# Minibinder changes against a Carnobacteriaceae thioesterase-like protein

The target is a fluoroacetyl-CoA-specific thioesterase-like domain-containing protein from Carnobacteriaceae.

Target sequence: MFNTYEKIFTVKESETAEAVGSGSVPVLSTPHMIAYMENTAMDLISEELNETDTSVGVLINVNHLAPTAVNKVVSVEAKQTDKSGKEYTYEIKAYVDEKLIGKATHKRMIVDKEEFMKK

Starting binder sequence: DEDLQAVERFIAGVKSRRIKNAYFEVSRAIRKPRESGVLSDAAIDAFVEAVERLRRLLPPEIGKFPSKVRVRALSKLFPEAAKDPRLRRAAQ

The two are predicted to dock like this:
């Protein structure tokens, strides 16, 4: 049985392409749609973590398929599709009113927190 | 869709993960036939079961609205669903 997890986000004015400088239009920016997606996968993998571990994103391949206005509610579903050692692979889909607005393949690695933060 | 947005805003504010998960099961039950383009009897039964499970976790006066809104959403995708007695009952 593959693990899935879903979260809901509301688009804030601070998260628009205009606000973050990634475009000139006041709609959800691609970087923040990605942030929603990674946050959802992070919560999903959290069940696999020891006290001294964290997960870090190592790849995201995303298609941003539709614009989303401020104050719209976005539902994000992450599904684990593979695990190889400490590397986990996810398929992530974002929806507004059950219409697909974005999708991604994402990889996260479980790492030791202290080891990762060394200079 | 303002009604679907309102339902999802409500679910976002609910603290119970059990209620959120029950709602997301309704969402998955719509997505599967949407992707296939076919609304089978099994898909209707799965959707109704998911809606009824969500409704049982909510106070009766509150649970009616999400049920009605989600049945309407399915009927927009599959107009034949508007006539199905199982779906009409779930929307009440």
């Amino acid at each position: 049985m593959f693990n899935t997890y879903e979260k809901i986000f509301t688009v804030k004015e601070s998260e628009t392409a205009e606000a973050v400088g990634s475009g000139s239009v006041p709609v959800l920016s691609t970087p923040h749609m990605i942030a929603y997606m990674e946050n959802t996968a992070m919560d999903l993998i959290s069940e696999e973590l020891n006290e001294t571990d964290t997960s870090v994103g190592v790849l995201i391949n995303v298609n941003h398929l539709a614009p989303t206005a401020v104050n719209k509610v976005v539902s994000v579903e992450a599904k684990q599709t593979d695990k190889s050692g400490k590397e986990y692979t996810y398929e992530i889909k974002a929806y507004v009113d059950e219409k697909l607005i974005g999708k991604a393949t994402h990889k996260r690695m479980i790492v030791d927190k202290e080891e990762f933060m060394k200079k | 869709d303002e009604d679907l947005q309102a339902v999802e805003r409500f679910i976002a504010g609910v603290k119970s993960r059990r209620i959120k998960n029950a709602y997301f099961e309704v969402s998955r039950a719509i997505r599967k036939p949407r992707e296939s383009g076919v609304l089978s009897d099994a898909a209707i039964d799965a959707f109704v079961e998911a809606v009824e499970r969500l409704r049982r976790l909510l106070p009766p006066e509150i649970g009616k609205f999400p049920s009605k809104v989600r049945v309407r959403a399915l009927s927009k995708l599959f107009p034949e669903a508007a006539k199905d007695p199982r779906l009409r009952r779930a929307a009440q």

All structures and binding effects described here are computed rather than measured.

## Trial 1: Asp1 to Pro, Arg17 to Ile

Set against the parent sequence, here the starting design, this variant is predicted to be a far weaker binder. In the parent, Asp1 makes a backbone hydrogen bond to target Asp97, while Arg17 in helix 2 rests against target Tyr5 and hydrogen-bonds to the target's Glu6 backbone. Isoleucine's side chain cannot donate that bond, a possible cause, though the variant has no reliable modelled position.

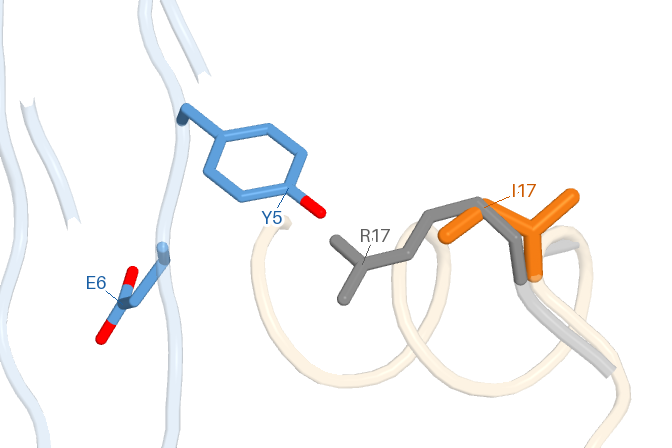
Arg17 to Ile overlaid on the parent's pose, with the old side chain gray, the new one orange, and target Tyr5 and Glu6 blue. Each close-up shows one of several predicted models, with close polar atoms joined by dashes; the description keeps to bonds found in a majority of the models.

## Trial 2: Leu4 to Ile, Arg9 to Lys, Arg70 to Ala

This variant is expected to bind far less tightly than the parent sequence. In the parent's helix 1, Leu4 touches target Asp97 and Arg9 hydrogen-bonds to the target's Asn71 backbone. Both changes there are conservative, whereas alanine cannot replace the salt bridge from Arg70 in helix 4 to target Glu98. Any of the three could contribute.

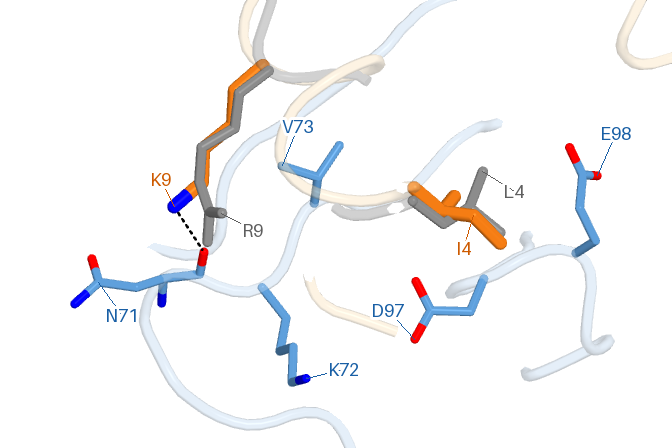
Arg9 to Lys and Leu4 to Ile near target Asn71, Val73 and Asp97.

## Trial 3: Asp1 to Asn, Arg31 to His, Glu35 to Trp

According to the prediction, this variant binds much worse than the parent sequence. On the parent's helix 2, Arg31 forms salt bridges with target Glu6, Glu77 and Glu98, and Glu35 pairs with target Lys93. A short, mostly neutral histidine and an uncharged tryptophan probably undo this charge matching.

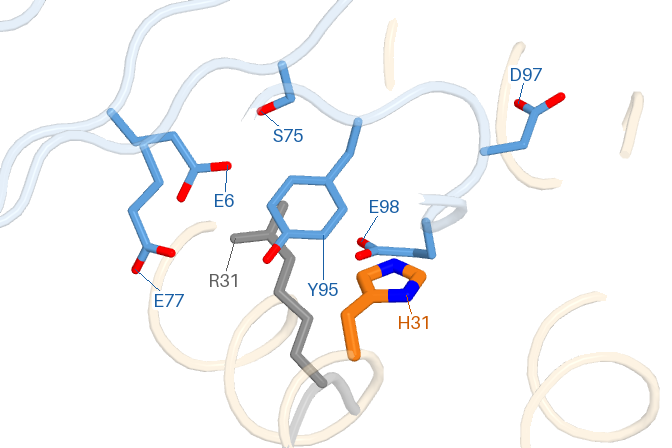
Arg31 to His overlaid on the parent's pose, among target Glu6, Glu77 and Glu98.

## Trial 4: Arg17 to Lys, Ser27 to Arg, Ala43 to Ser

In silico, affinity declines relative to the parent sequence. Position 27 in helix 2 trades a hydrogen bond to target Glu98 for one to target Ser75 and salt bridges to target Glu6 and Glu77. Binder Arg34 also gains contacts. However, Lys17 loses arginine's hold on target Tyr5 and Glu6, and binder Gln5 and Arg31 lose some packing, which may outweigh the gains. Position 43 makes no lasting contact either way.

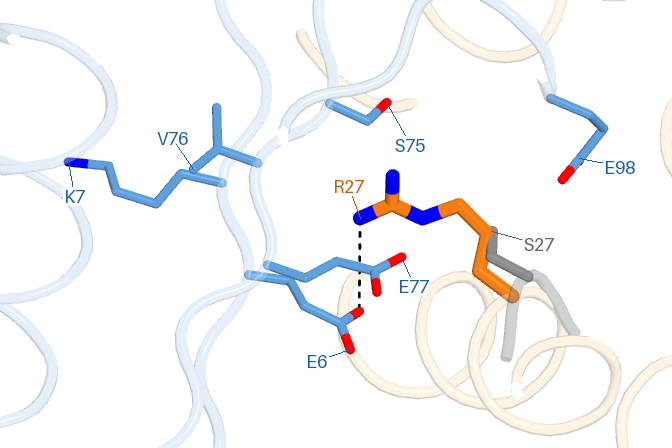
Ser27 to Arg beside target Glu6, Ser75, Glu77 and Glu98.

## Trial 5: Leu4 to Lys, Ala12 to Ile, Arg31 to Trp

Compared with the parent sequence, this variant is modelled as a much weaker binder. Lys4 could in principle pair with target Asp97, but tryptophan gives up Arg31's salt bridges. Isoleucine may also crowd the spot where the small Ala12 in helix 1 meets target Ile8.

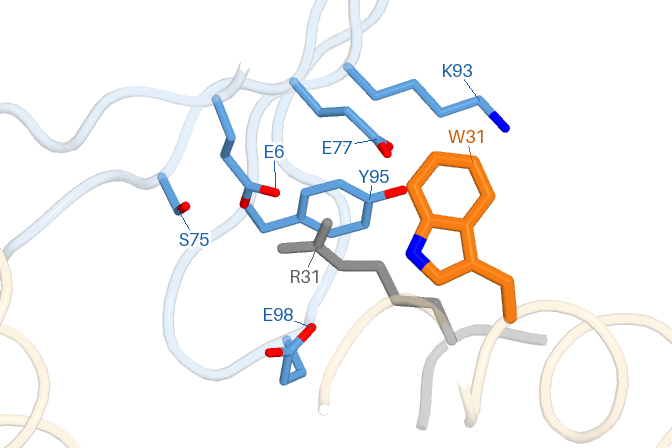
Arg31 to Trp overlaid on the parent's pose, near target Glu6, Glu77, Tyr95 and Glu98.

## Trial 6: Asp1 to Thr, Arg9 to Met, Phe24 to Trp

The variant is expected to bind much less tightly than the parent sequence. Phe24 in helix 2 lies against target Glu6 and Ile8, where a larger ring may not fit. Methionine cannot reproduce Arg9's hydrogen bond to target Asn71. The predicted arrangement is too uncertain to confirm either explanation.

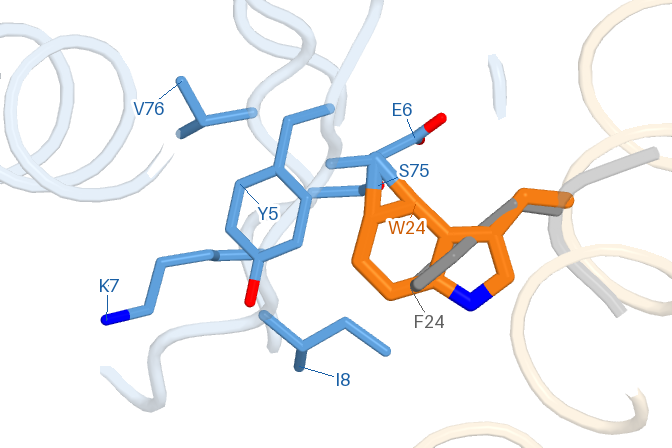
Phe24 to Trp beside target Glu6, Lys7 and Ile8.

## Trial 7: Ala12 to Leu, Arg17 to Tyr, Arg70 to Asn

The prediction has this variant binding far worse than the parent sequence. It removes the arginines that engage the target's Glu6 backbone and Glu98 side chain, and adds bulk beside target Ile8. Less positive charge plausibly suits this acidic surface poorly.

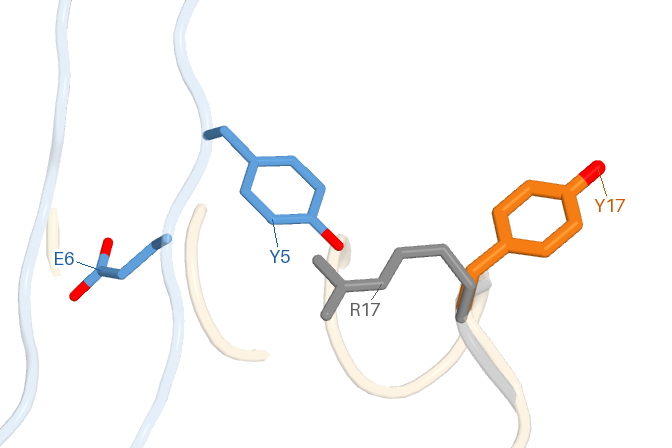
Arg17 to Tyr overlaid on the parent's pose, beside target Tyr5 and Glu6.

## Trial 8: Gln5 to Ile, Ala12 to Leu, Arg31 to Ala

Computed affinity falls steeply relative to the parent sequence. Gln5 in helix 1 nestles against target Lys72, Val73 and Asp97, hydrogen-bonding to that valine's backbone and to the aspartate. Isoleucine has no amide for these bonds and Ala31 has no charge, so both helices probably lose polar anchors.

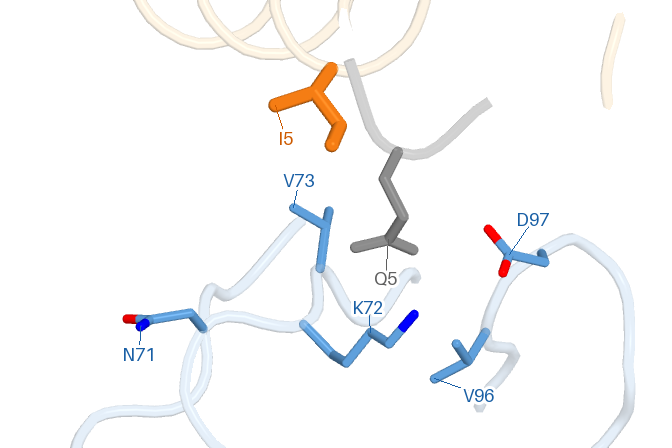
Gln5 to Ile overlaid on the parent's pose, near target Lys72, Val73 and Asp97.

## Trial 9: Arg9 to Ser, Ala12 to Leu

Set against the parent sequence, this is a far weaker predicted binder. Serine is probably too short to reach target Asn71 and Val73 as Arg9 does, and leucine may crowd target Ile8. Every enlargement of Ala12 so far accompanies the loss of an interface arginine, so its own cost is unknown.

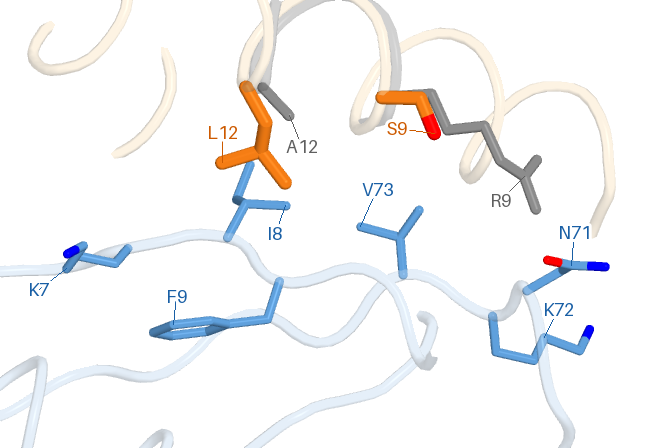
Arg9 to Ser and Ala12 to Leu overlaid on the parent's pose, near target Ile8, Asn71 and Val73.

## Trial 10: Gln5 to Arg, Arg17 to Pro, Phe24 to Asn

This variant is expected to hold the target far less tightly than the parent sequence. Arginine may not match Gln5's hydrogen-bond geometry, proline cannot replace Arg17's bond and may distort helix 2, and asparagine offers target Ile8 little nonpolar surface. The starting design remains the parent.

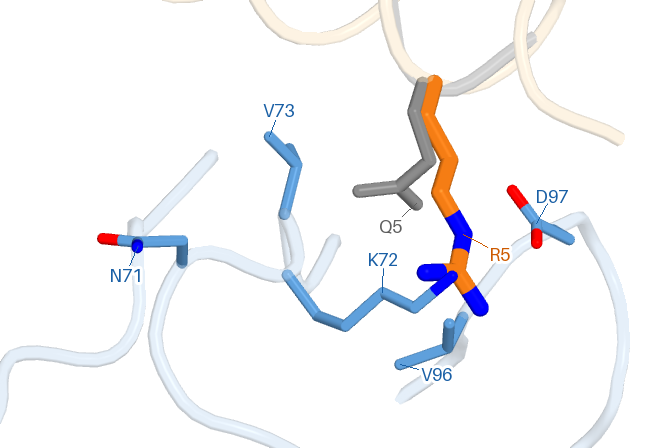
Gln5 to Arg overlaid on the parent's pose, near target Lys72, Val73 and Asp97.

## Trial 11: Arg70 to Lys, Ala73 to His

According to the prediction, this variant binds better than the parent sequence. In helix 4, Lys70 keeps the salt bridge to target Glu98 but loses arginine's packing there. His73 now leans on that glutamate, where alanine had no lasting contact, and binder Arg34 reaches target Lys99. The added packing may explain the gain. Both changes are carried forward.

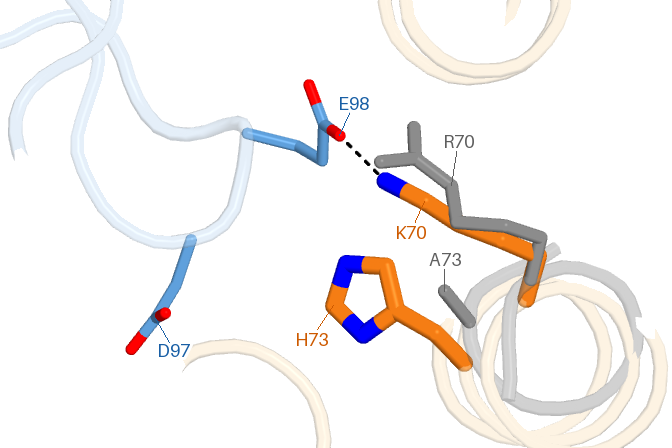
Arg70 to Lys and Ala73 to His beside target Asp97 and Glu98.

## Trial 12: Ile11 to Trp, Arg31 to Val, Lys70 to Arg

In silico, affinity drops sharply from that of the new parent sequence. Valine cannot form Arg31's salt bridges to target Glu6 and Glu98, and tryptophan may be too large where Ile11 in helix 1 meets target Ile8. Arg70 restores the starting residue and seems a less likely cause.

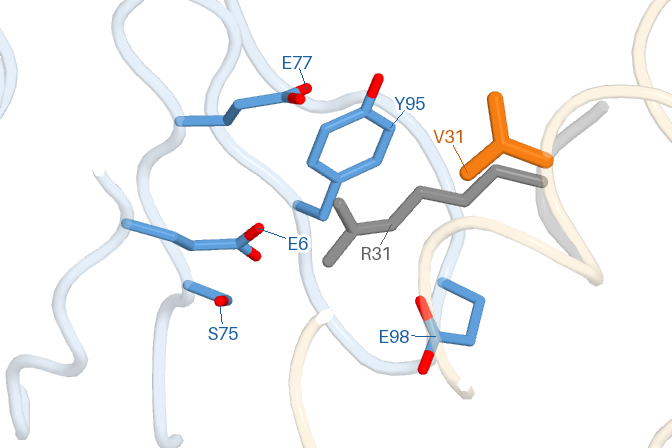
Arg31 to Val overlaid on the parent's pose, near target Glu6, Tyr95 and Glu98.

## Trial 13: Arg9 to Tyr, Phe24 to Leu, His73 to Arg

Beside the parent sequence, this variant is predicted to be a much weaker binder. The changes put at risk Arg9's bond to target Asn71, Phe24's broad contact with target Glu6 and Ile8, and His73's packing against target Glu98. No dependable pose emerges to show which matters most.

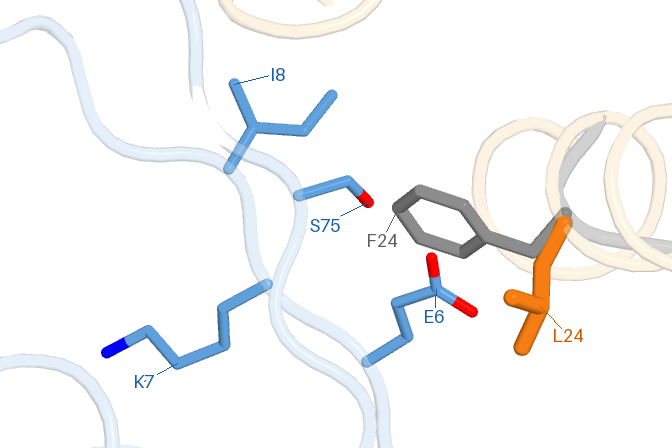
Phe24 to Leu overlaid on the parent's pose, beside target Glu6 and Ile8.

## Trial 14: Glu8 to Met, Ser27 to Tyr, Arg31 to Tyr

Binding is expected to be far less tight than for the parent sequence. Glu8 in helix 1 touches target Val73 and sits near the like-charged target Glu98, so methionine could ease repulsion. Any benefit is apparently overwhelmed as bulky tyrosines replace Ser27, which hydrogen-bonds to that glutamate, and the charged Arg31.

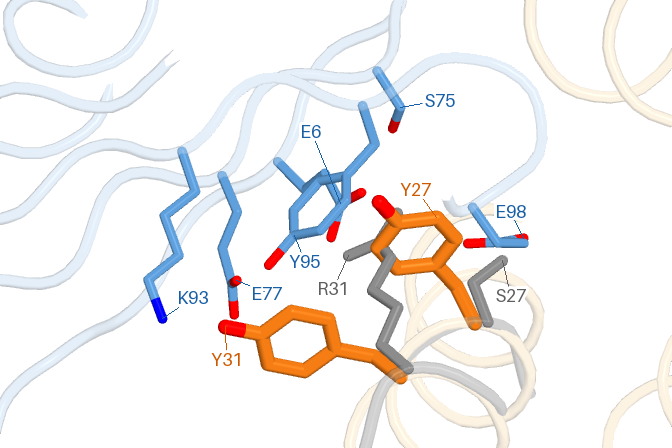
Arg31 to Tyr and Ser27 to Tyr overlaid on the parent's pose, near target Glu6, Glu77 and Glu98.

## Trial 15: Gln5 to Phe, Arg9 to His, Arg28 to Asn

The prediction puts this variant's binding far below that of the parent sequence. Arg28 in helix 2 forms salt bridges with target Glu6 and Glu77, which neutral asparagine cannot do. The new rings in helix 1 probably also forfeit hydrogen bonds to target Asn71, Val73 and Asp97.

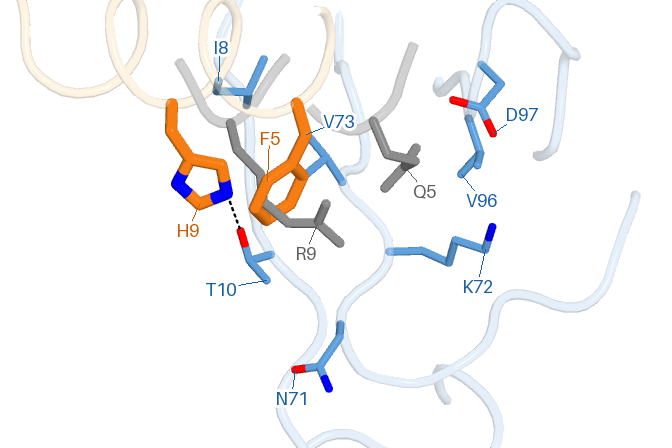
Gln5 to Phe and Arg9 to His near target Asn71, Val73 and Asp97.

## Trial 16: Leu4 to Val, Glu8 to Ala, Ser75 to Arg

In silico, affinity improves over the parent sequence. Val4 still touches target Asp97, and Ala8 keeps contact with target Val73 without placing a negative charge near target Glu98. Binder Ser27 and Arg31 now pack against that glutamate, and His73 hydrogen-bonds to the target's Asp97 backbone, although binder Asp1, Gln5 and Ala12 give up contacts. Binder position 75 has no lasting contact before or after. Relieved repulsion is a plausible but unisolated cause, and all three changes are kept.

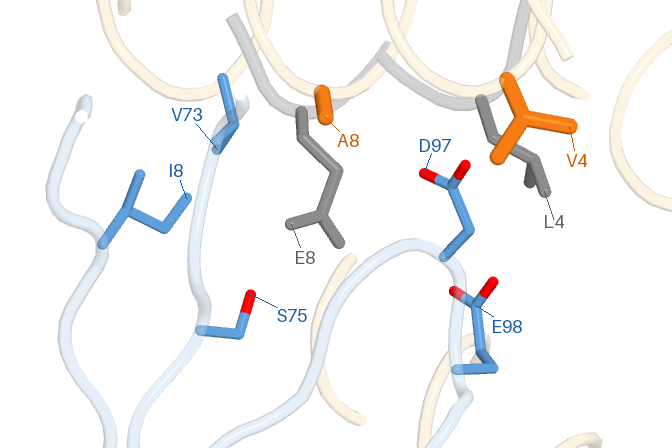
Glu8 to Ala and Leu4 to Val near target Val73, Asp97 and Glu98.

## Trial 17: Ala8 to Trp, Lys32 to Glu, Pro66 to Ile

Set against the parent sequence, this variant is predicted to be a stronger binder. Where alanine touches only target Val73, Trp8 spreads across target Ile8, Val73, Ser75 and Glu98 and hydrogen-bonds to the glutamate. Salt bridges return from binder Arg31 to target Glu77 and from binder Glu35 to target Lys93, while binder Arg9 and Phe24 lose some packing. Positions 32 and 66 have no stable target contact, so tryptophan is the likeliest contributor, though indirect effects are possible. All three changes are kept.

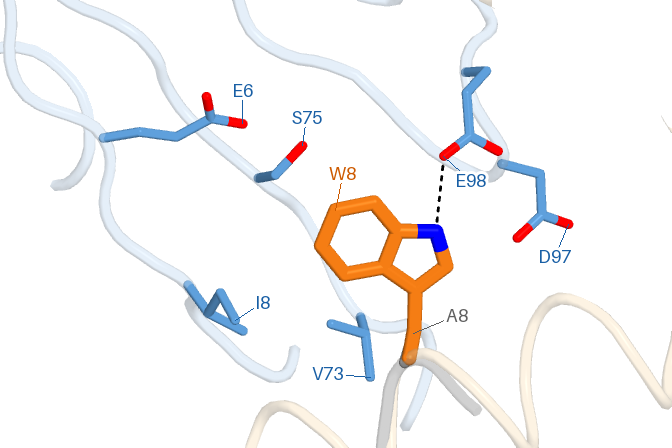
Ala8 to Trp among target Ile8, Val73, Ser75 and Glu98.

## The final design and what the target wants

The best design is the trial 17 variant, which has a confidently modelled interface and is predicted to bind far better than the start.

Final binder sequence: DEDVQAVWRFIAGVKSRRIKNAYFEVSRAIREPRESGVLSDAAIDAFVEAVERLRRLLPPEIGKFISKVKVRHLRKLFPEAAKDPRLRRAAQ

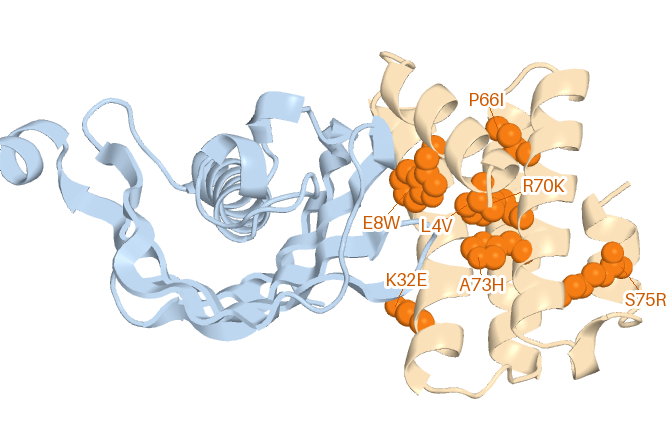
The final complex, with the target pale blue, the binder pale orange, and side chains that differ from the start as orange spheres.

The predictions favor positive charge facing the target's acidic strands and loop: binder Arg28 and Arg31 against target Glu6 and Glu77, and binder Lys70, supported by hydrogen bonds from Ser27 and His73, against target Glu98. Binder Glu35 complements target Lys93. They also favor Gln5, Arg9 and Arg17 in the binder, whose long polar side chains reach the target's backbone, and aromatic rings at binder positions 8 and 24 over target Ile8.

They appear to disfavor an acid at binder position 8. Every variant replacing binder Gln5, Arg9, Arg17, Phe24 or Arg31, or enlarging Ala12, is predicted to bind worse. Those changes are best avoided, although none is tested alone.